The target is a DUF3024 domain-containing protein from Amycolatopsis.

Target sequence: MAIPELALRQIERWCAQRVPEHLRDRLRVECRVRDGVVTIVELRTDDDSEQGIAQLRFDEFGIWSMLRSDGRGGWLADPDAPVASTPPPLLSEI

Starting nanobody, numbered sequentially along its chain: QVQLQESGGGLVQAGGSLRLSCAASGSILSINSAGWYRQAPGKQREFVAISLTVSTYYAGSVKGRFTISRDNAKNTVYLQMNSLEPEDTAVYYCNVNQGDDNYWGQGTQVTVSA

Predicted structure:
């Protein structure tokens, strides 16, 4: 199921707010959309490295869930993370 | 509203260490970032260190000597300053961003004597 446009804008706004403006030429947070999965990563432009933050997943029932980065390029379920019909409850738990 | 209180500044000899603390209180929901800035007499405030969602980033002049860390249970951010030099003398300010809001502490003086 396609990600609702409002939900994507909420995730994009959250990503844009991670880094203060004066550092955004060196650091940024991006969201990358593939099917019902939004992968959130942190980029360092000085060495072109990246580090995962979270994956938000939108299922066929219209429910969002979250995986967290394990710090090693992988993703972990967080059993305490909420599921919700919109992104903000998950974004607030990252 | 979020209130920030810095502590841990003082006078130290070159080569010494200090640990700054910044305790956040008030309406704390979801902090975007927390960091440290400093202002020496007659100079502009400059970036020192920032703690982002998953990583940290440092100004070149302090990298390898300073370490930022957070204790989320206490809503406190720390700056461990090692190998201090007289050029590190400044008022150090804590900064927290939450949503669209930007909060500053009142500052704590760090003075490094030769």
């Amino acid at each position: 199921m396609a990600i609702p446009e409002l939900a994507l804008r909420q995730i994009e706004r959250w990503c844009a707010q991670r880094v203060p403006e004066h550092l955004r030429d060196r650091l940024r947070v991006e969201c990358r959309v593939r099917d019902g999965v939004v992968t959130i990563v942190e980029l360092r432009t000085d060495d072109d490295s990246e580090q995962g933050i979270a994956q938000l997943r939108f299922d066929e029932f219209g429910i969002w869930s979250m995986l967290r980065s394990d710090g090693r390029g992988g993703w972990l379920a967080d059993p305490d993370a909420p599921v919700a019909s919109t992104p903000p409850p998950l974004l607030s738990e990252i | 509203q979020v209130q920030l209180q810095e502590s841990g500044g003082g006078l130290v000899q070159a080569g010494g260490s200090l640990r700054l603390s910044c305790a956040a209180s008030g309406s704390i929901l979801s902090i975007n970032s927390a960091g440290w800035y400093r202002q020496a007499p007659g100079k502009q405030r400059e970036f020192v260190a920032i703690s982002l969602t998953v990583s940290t980033y440092y100004a070149g002049s302090v990298k390898g000597r300073f370490t930022i860390s957070r204790d989320n249970a206490k809503n406190t951010v720390y700056l461990q300053m090692n190998s201090l030099e007289p050029e590190d003398t400044a008022v150090y300010y804590c900064n927290v961003n939450q949503g669209d809001d930007n909060y500053w502490g009142q500052g704590t003086q760090v003075t490094v004597s030769a």

All structures and binding outcomes described here are computed predictions, and none has been measured.

## Variant 1: I31V

What happens when I31V trims the binder's Ile31, a CDR1 residue that only grazes target Arg18?

The substitution is predicted to be harmless but brings no gain, so the starting design remains the parent, the design on which the next variant is built. Val31 also just brushes Arg18, suggesting that the missing carbon contributes little.

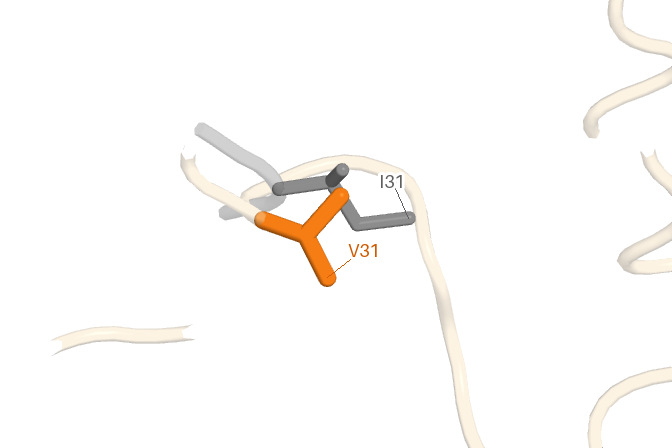
Close-up of I31V, with the old side chain gray and the new one orange; target residues, blue in close-ups, are too distant to be drawn here. Only one of the repeated predictions is pictured each time, with dashes for its possible hydrogen bonds; a bond that most other predictions lack is treated as absent in the text.

## Variant 2: L52F

In the binder's CDR2, Leu52 rests against target Leu27 and Glu42. How does the aromatic ring of L52F fare there?

The variant is predicted to bind far worse and is dropped. No reliable binding arrangement emerges, so its contacts are unknown. The rigid ring may not fit the space that leucine occupies.

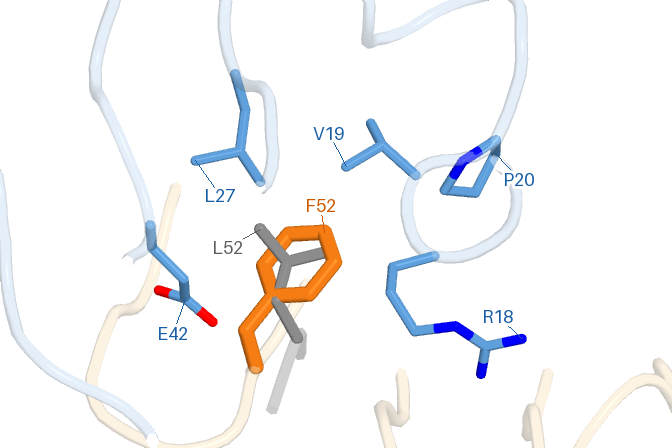
L52F with target Arg18, Val19, Pro20, Leu27 and Glu42.

## Variant 3: Y57W

The binder's Tyr57, in CDR2, lies against target Arg26 and Leu27. What does enlarging its ring with Y57W do?

The predicted effect is negative, and the parent stays. Trp57 keeps both partners and adds target Leu23, but binder Leu52 and Val54 lose their packing against target Glu42, as does binder Thr53 against target Ile53. The larger ring probably displaces the rest of the loop.

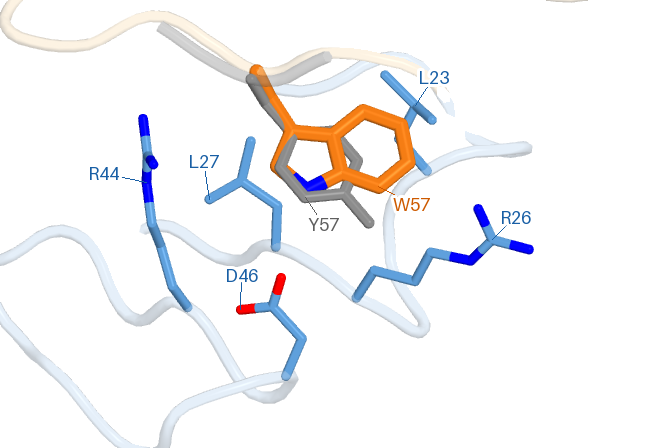
Y57W with target Leu23, Arg26, Leu27, Arg44 and Asp46.

## Variant 4: V54Y

Binder Val54 in CDR2 touches target Glu42, Gln51 and Ile53, and its backbone hydrogen-bonds to Gln51. What follows from V54Y?

Predicted binding is about the same, so valine stays. Tyr54 contacts target Gln51, Ile53 and Ser69, with its backbone now bonded to Glu42. Binder Thr53 also gains hydrogen bonds to target Arg18 and Glu42. The site seems to accommodate bulk without rewarding it.

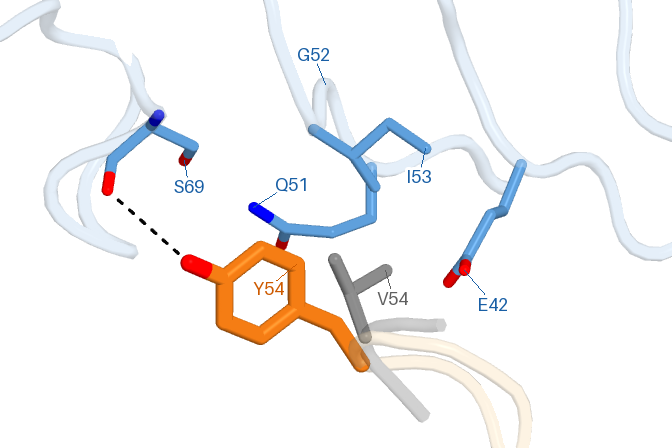
V54Y with target Glu42, Gln51, Gly52, Ile53 and Ser69.

## Variant 5: L52K

L52K puts a positive charge where binder Leu52 meets target Leu27 and Glu42. How does the interface respond?

This variant is predicted to bind far more weakly, has no dependable pose, and is set aside. Although Glu42 offers an opposite charge, pairing with it may not repay the cost of taking lysine out of water and losing leucine's packing.

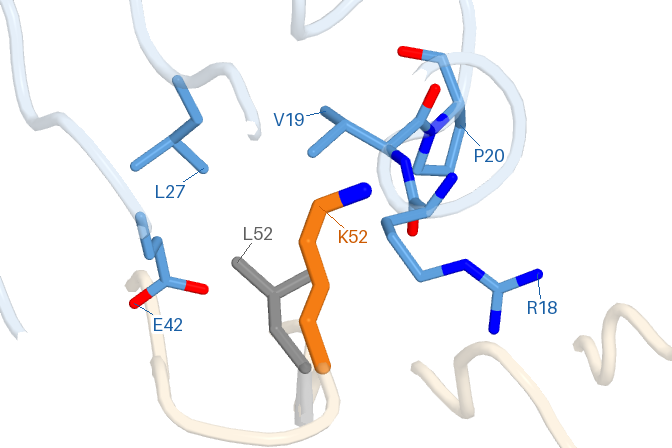
L52K laid onto the parent's pose, with target Arg18, Val19, Pro20, Leu27 and Glu42.

## Variant 6: L52E

What about L52E, which gives the same binder position a negative charge beside target Leu27 and Glu42?

The predicted effect is strongly negative, again without a trustworthy pose, and Leu52 is retained. Repulsion from Glu42 could contribute, but the losses with phenylalanine and lysine suggest a broader need for a nonpolar side chain of about leucine's size.

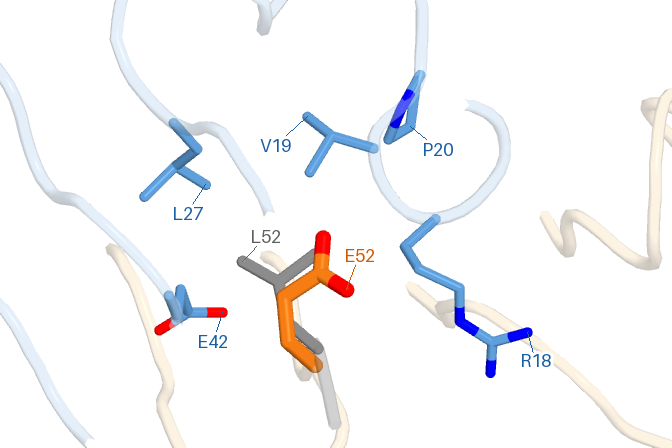
L52E with target Arg18, Val19, Pro20, Leu27 and Glu42.

## Variant 7: I50N

Binder Ile50 in CDR2 sits against target Pro20 and Leu23. What comes of I50N, which is similar in size but polar?

It is predicted to be very harmful and is not kept. The binder can no longer be placed with confidence. A likely reason is that the proline and leucine side chains offer an amide no hydrogen-bond partners.

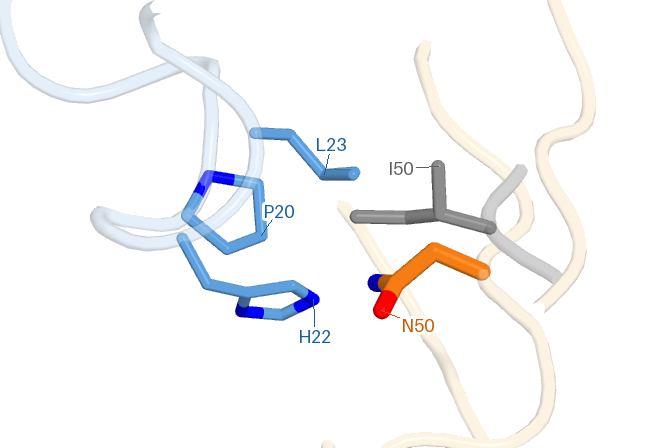
I50N with target Pro20, His22 and Leu23.

## Variant 8: S55R

Binder Ser55 in CDR2 hydrogen-bonds to target Glu42. What happens when S55R brings a long, positive side chain to that spot?

The variant is predicted to bind much worse, leaving the parent in place. There is no credible pose to inspect. A salt bridge with Glu42 is conceivable, but arginine may be too large here, or repelled by nearby target Arg44.

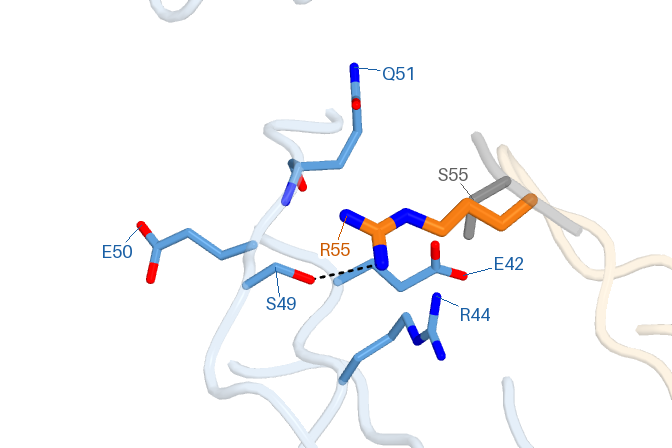
S55R with target Glu42, Arg44, Ser49, Glu50 and Gln51.

## Variant 9: S33E

In CDR1, binder Ser33 makes only glancing contact with target Arg18 and Pro20. Does the acid introduced by S33E change anything?

The predicted effect is neutral, and serine stays. Glu33 forms a salt bridge with Arg18, and the binder gains contacts with target His22 and Glu42. However, binder Asn32 loses its hydrogen bonds to target Gln17 and Arg18, so gains and losses may cancel.

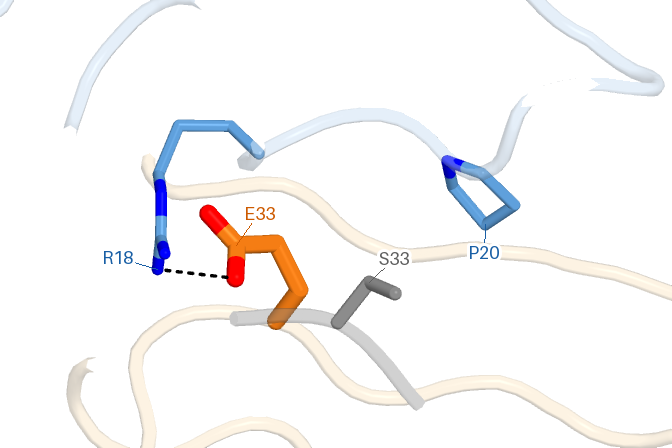
S33E with target Arg18 and Pro20.

## Variant 10: I31S

Binder Ile31 scarcely reaches target Arg18. What does I31S, a change to a small polar residue, do?

The variant is predicted to bind better and becomes the parent. Ser31 touches target Ser92 and hydrogen-bonds through its backbone to target Arg18. Binder Ser33 and Thr53 gain hydrogen bonds with target Arg18 and Glu42 respectively, and binder Phe47 meets target His22, while binder Asn32 gives up contacts with target Gln17 and Arg18. Removing bulk plausibly lets CDR1 settle differently.

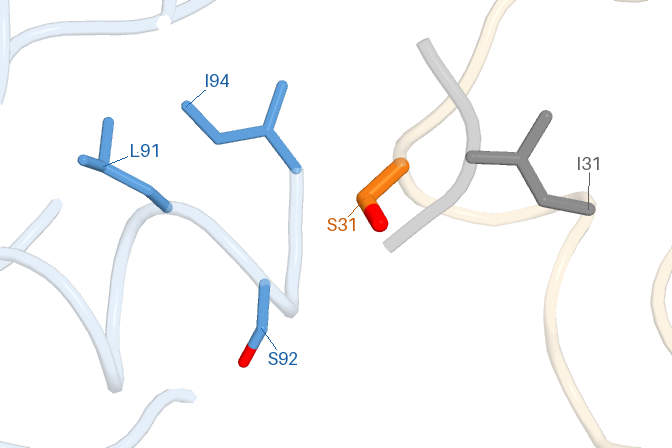
I31S, with the old binder laid onto the new pose, beside target Leu91, Ser92 and Ile94.

## Variant 11: Y57F

In this parent, binder Tyr57 lies against target Arg26 and Leu27 and hydrogen-bonds to Arg26. What if Y57F removes its hydroxyl?

The substitution is predicted to be severely harmful, so tyrosine stays. Phe57 touches target Arg26, Leu27 and Arg44 but cannot make the hydrogen bond. Binder Phe47 and Ser55 also lose packing against target His22 and Glu42 respectively. A wholly nonpolar ring may be poorly suited to a site flanked by arginines.

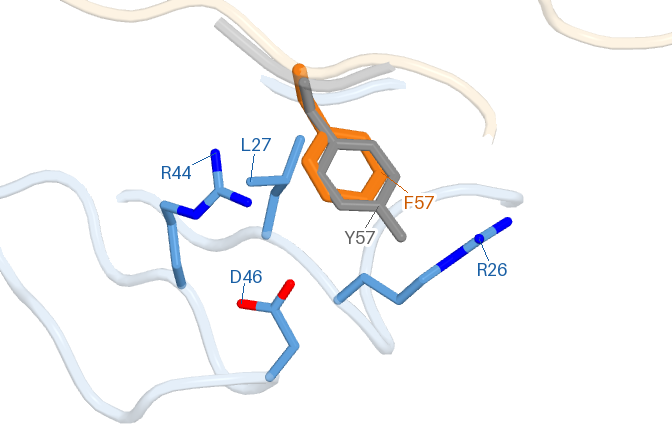
Y57F with target Arg26, Leu27, Arg44 and Asp46.

## Variant 12: Y57S

Y57S keeps a hydroxyl but removes the ring that binder Tyr57 lays against target Arg26 and Leu27. How does that compare with the parent?

Predicted binding hardly changes, and the parent stands. Ser57 still touches Leu27, while binder Phe47 and the backbone of binder Tyr58 take up contact with Arg26. The ring appears dispensable when neighbors can compensate.

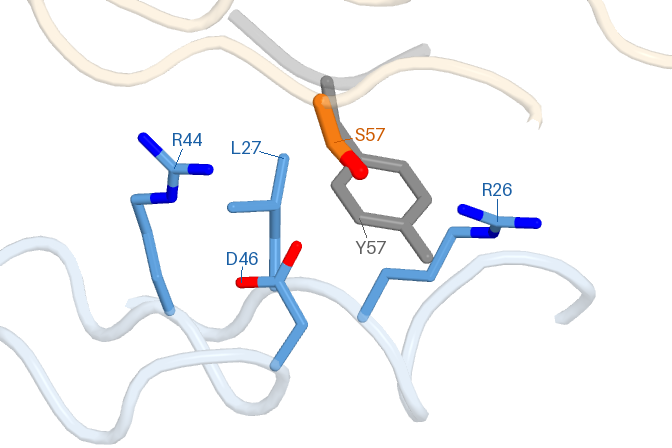
Y57S with target Arg26, Leu27, Arg44 and Asp46.

## Variant 13: S55T

Binder Ser55 now rests against target Glu42 and hydrogen-bonds to it through both backbone and side chain. What does the extra methyl group of S55T do?

The predicted effect is positive, and S55T joins I31S in the parent. Thr55 preserves the Glu42 contacts and also packs against target Arg44. Unlike arginine, threonine probably adds just enough bulk while keeping a short reach to the acid.

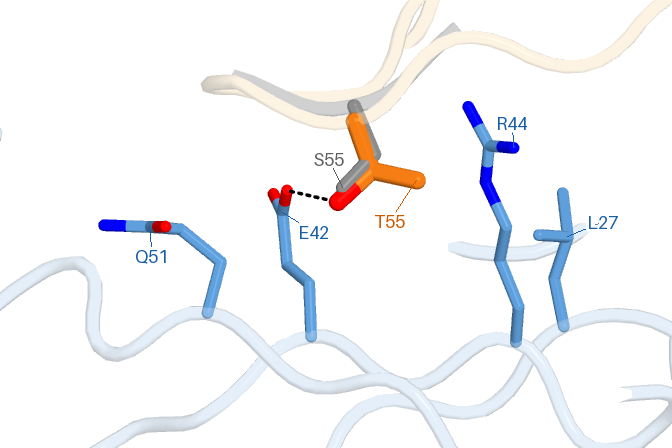
S55T with target Leu27, Glu42, Arg44 and Gln51.

## Variant 14: Y57D

Binder Tyr57 now touches target Leu23, Arg26 and Leu27, still hydrogen-bonding to Arg26. How does the negative charge of Y57D fare?

The variant is predicted to bind about as well as the parent and is not carried forward. Asp57 forms salt bridges with target Arg26 and Arg44 and touches Leu27, while the backbone of binder Tyr58 bonds to Arg26. These polar contacts may simply offset the lost ring packing.

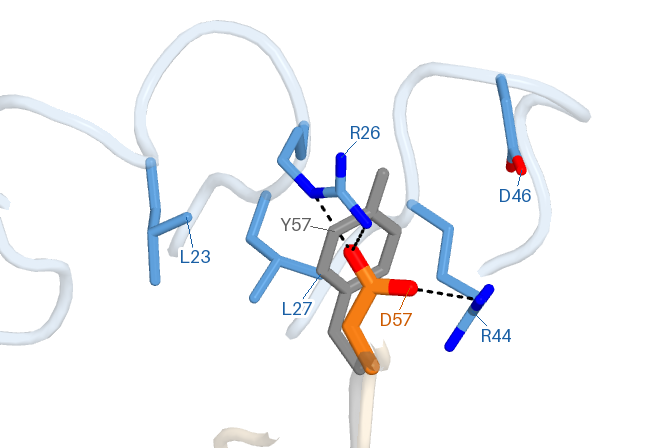
Y57D with target Leu23, Arg26, Leu27, Arg44 and Asp46.

## Variant 15: S31A

In the current parent, binder Ser31 touches target Ser92 and Ile94, bonds its hydroxyl to the Ser92 backbone, and bonds its own backbone to target Arg18. What happens when S31A deletes the hydroxyl?

The change is predicted to be harmless, though with no gain serine stays. Ala31 keeps only the backbone bond, and binder Thr53 gains a hydrogen bond to Arg18. Since alanine matches serine and valine matches isoleucine, small size probably matters more than the hydroxyl.

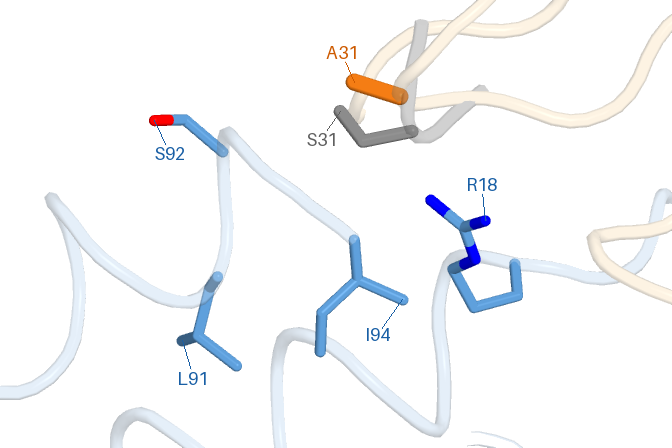
S31A with target Arg18, Leu91, Ser92 and Ile94.

## Variant 16: N97D

In CDR3, binder Asn97 skims target Gln17, Arg18, Val19 and Pro20. What results when N97D turns its amide into an acid?

There is no clear predicted effect, so the parent is unchanged. Asp97 settles against Pro20 but forms no salt bridge with Arg18, which may be why the charge adds nothing.

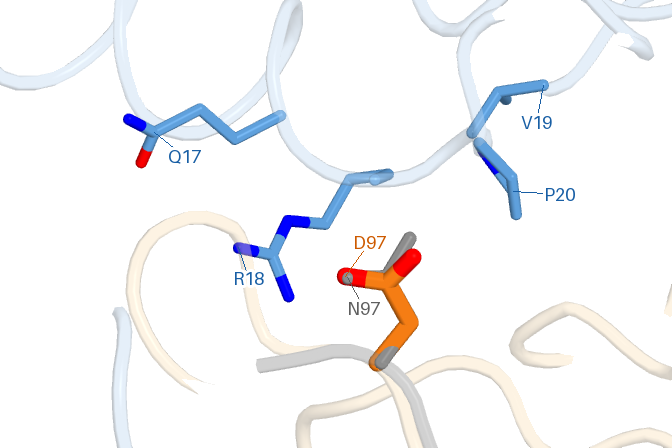
N97D with target Gln17, Arg18, Val19 and Pro20.

## Variant 17: V54I+N97L

Binder Val54 touches target Gln51 and Ile53 and bonds through its backbone to Glu42, while binder Asn97 lies loosely along target Gln17 to Pro20. What does V54I+N97L do?

The variant is predicted to bind more tightly, and both substitutions are kept. Ile54 has the same partners as valine, while Leu97 packs against target Val19 and Pro20. Covering that nonpolar patch is a plausible benefit, but neither substitution is tested alone, so neither can take the credit.

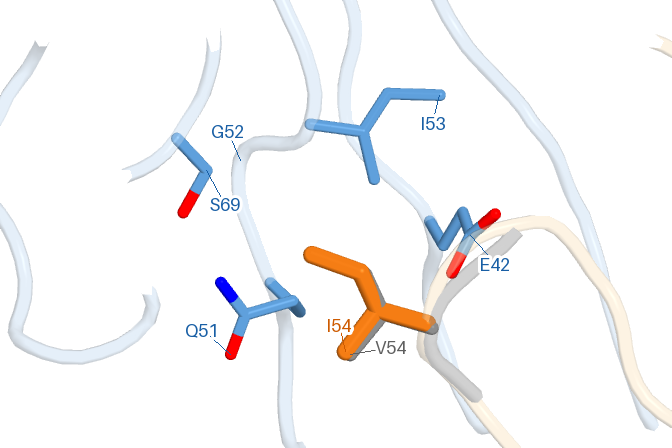
V54I with target Glu42, Gln51, Gly52, Ile53 and Ser69.

## The resulting design

The best design overall carries I31S+V54I+S55T+N97L. It is predicted to bind far better than the starting nanobody, with a confidently modelled interface.

Final sequence: QVQLQESGGGLVQAGGSLRLSCAASGSILSSNSAGWYRQAPGKQREFVAISLTITTYYAGSVKGRFTISRDNAKNTVYLQMNSLEPEDTAVYYCNVLQGDDNYWGQGTQVTVSA

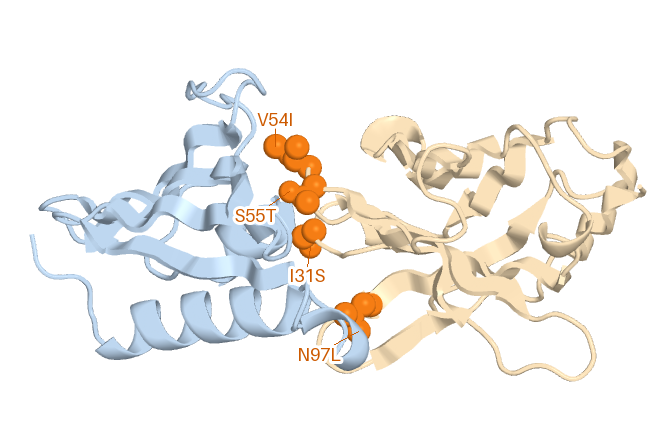
The whole final complex, with the target pale blue, the binder pale orange and the side chains that differ from the start as orange spheres.

## What this target wants from a binder

The predictions favor an interface built around CDR2. Binder Ile50 covers target Pro20 and Leu23, and binder Leu52 meets target Val19 and Glu42; both positions appear to need medium-sized aliphatic side chains. The backbone of binder residues 53 to 56 hydrogen-bonds to target Glu42 and Arg44, with threonine preferred at 55. Framework residues Tyr37 and Phe47 of the binder cover target His22, though neither is varied.

At binder position 31, the predictions favor a small residue, serine or alanine. At 57, tyrosine, serine and aspartate all serve, suggesting a preference for an oxygen-bearing side chain near target Arg26. The binder's nonpolar Ile54 and Leu97 are favored as a pair.

The changes to avoid in the binder are a polar amide at 50, a ring or either charge at 52, arginine at 55, and phenylalanine or tryptophan at 57. Acids at 33, 57 and 97 are tolerated but bring no predicted gain, even where they form salt bridges.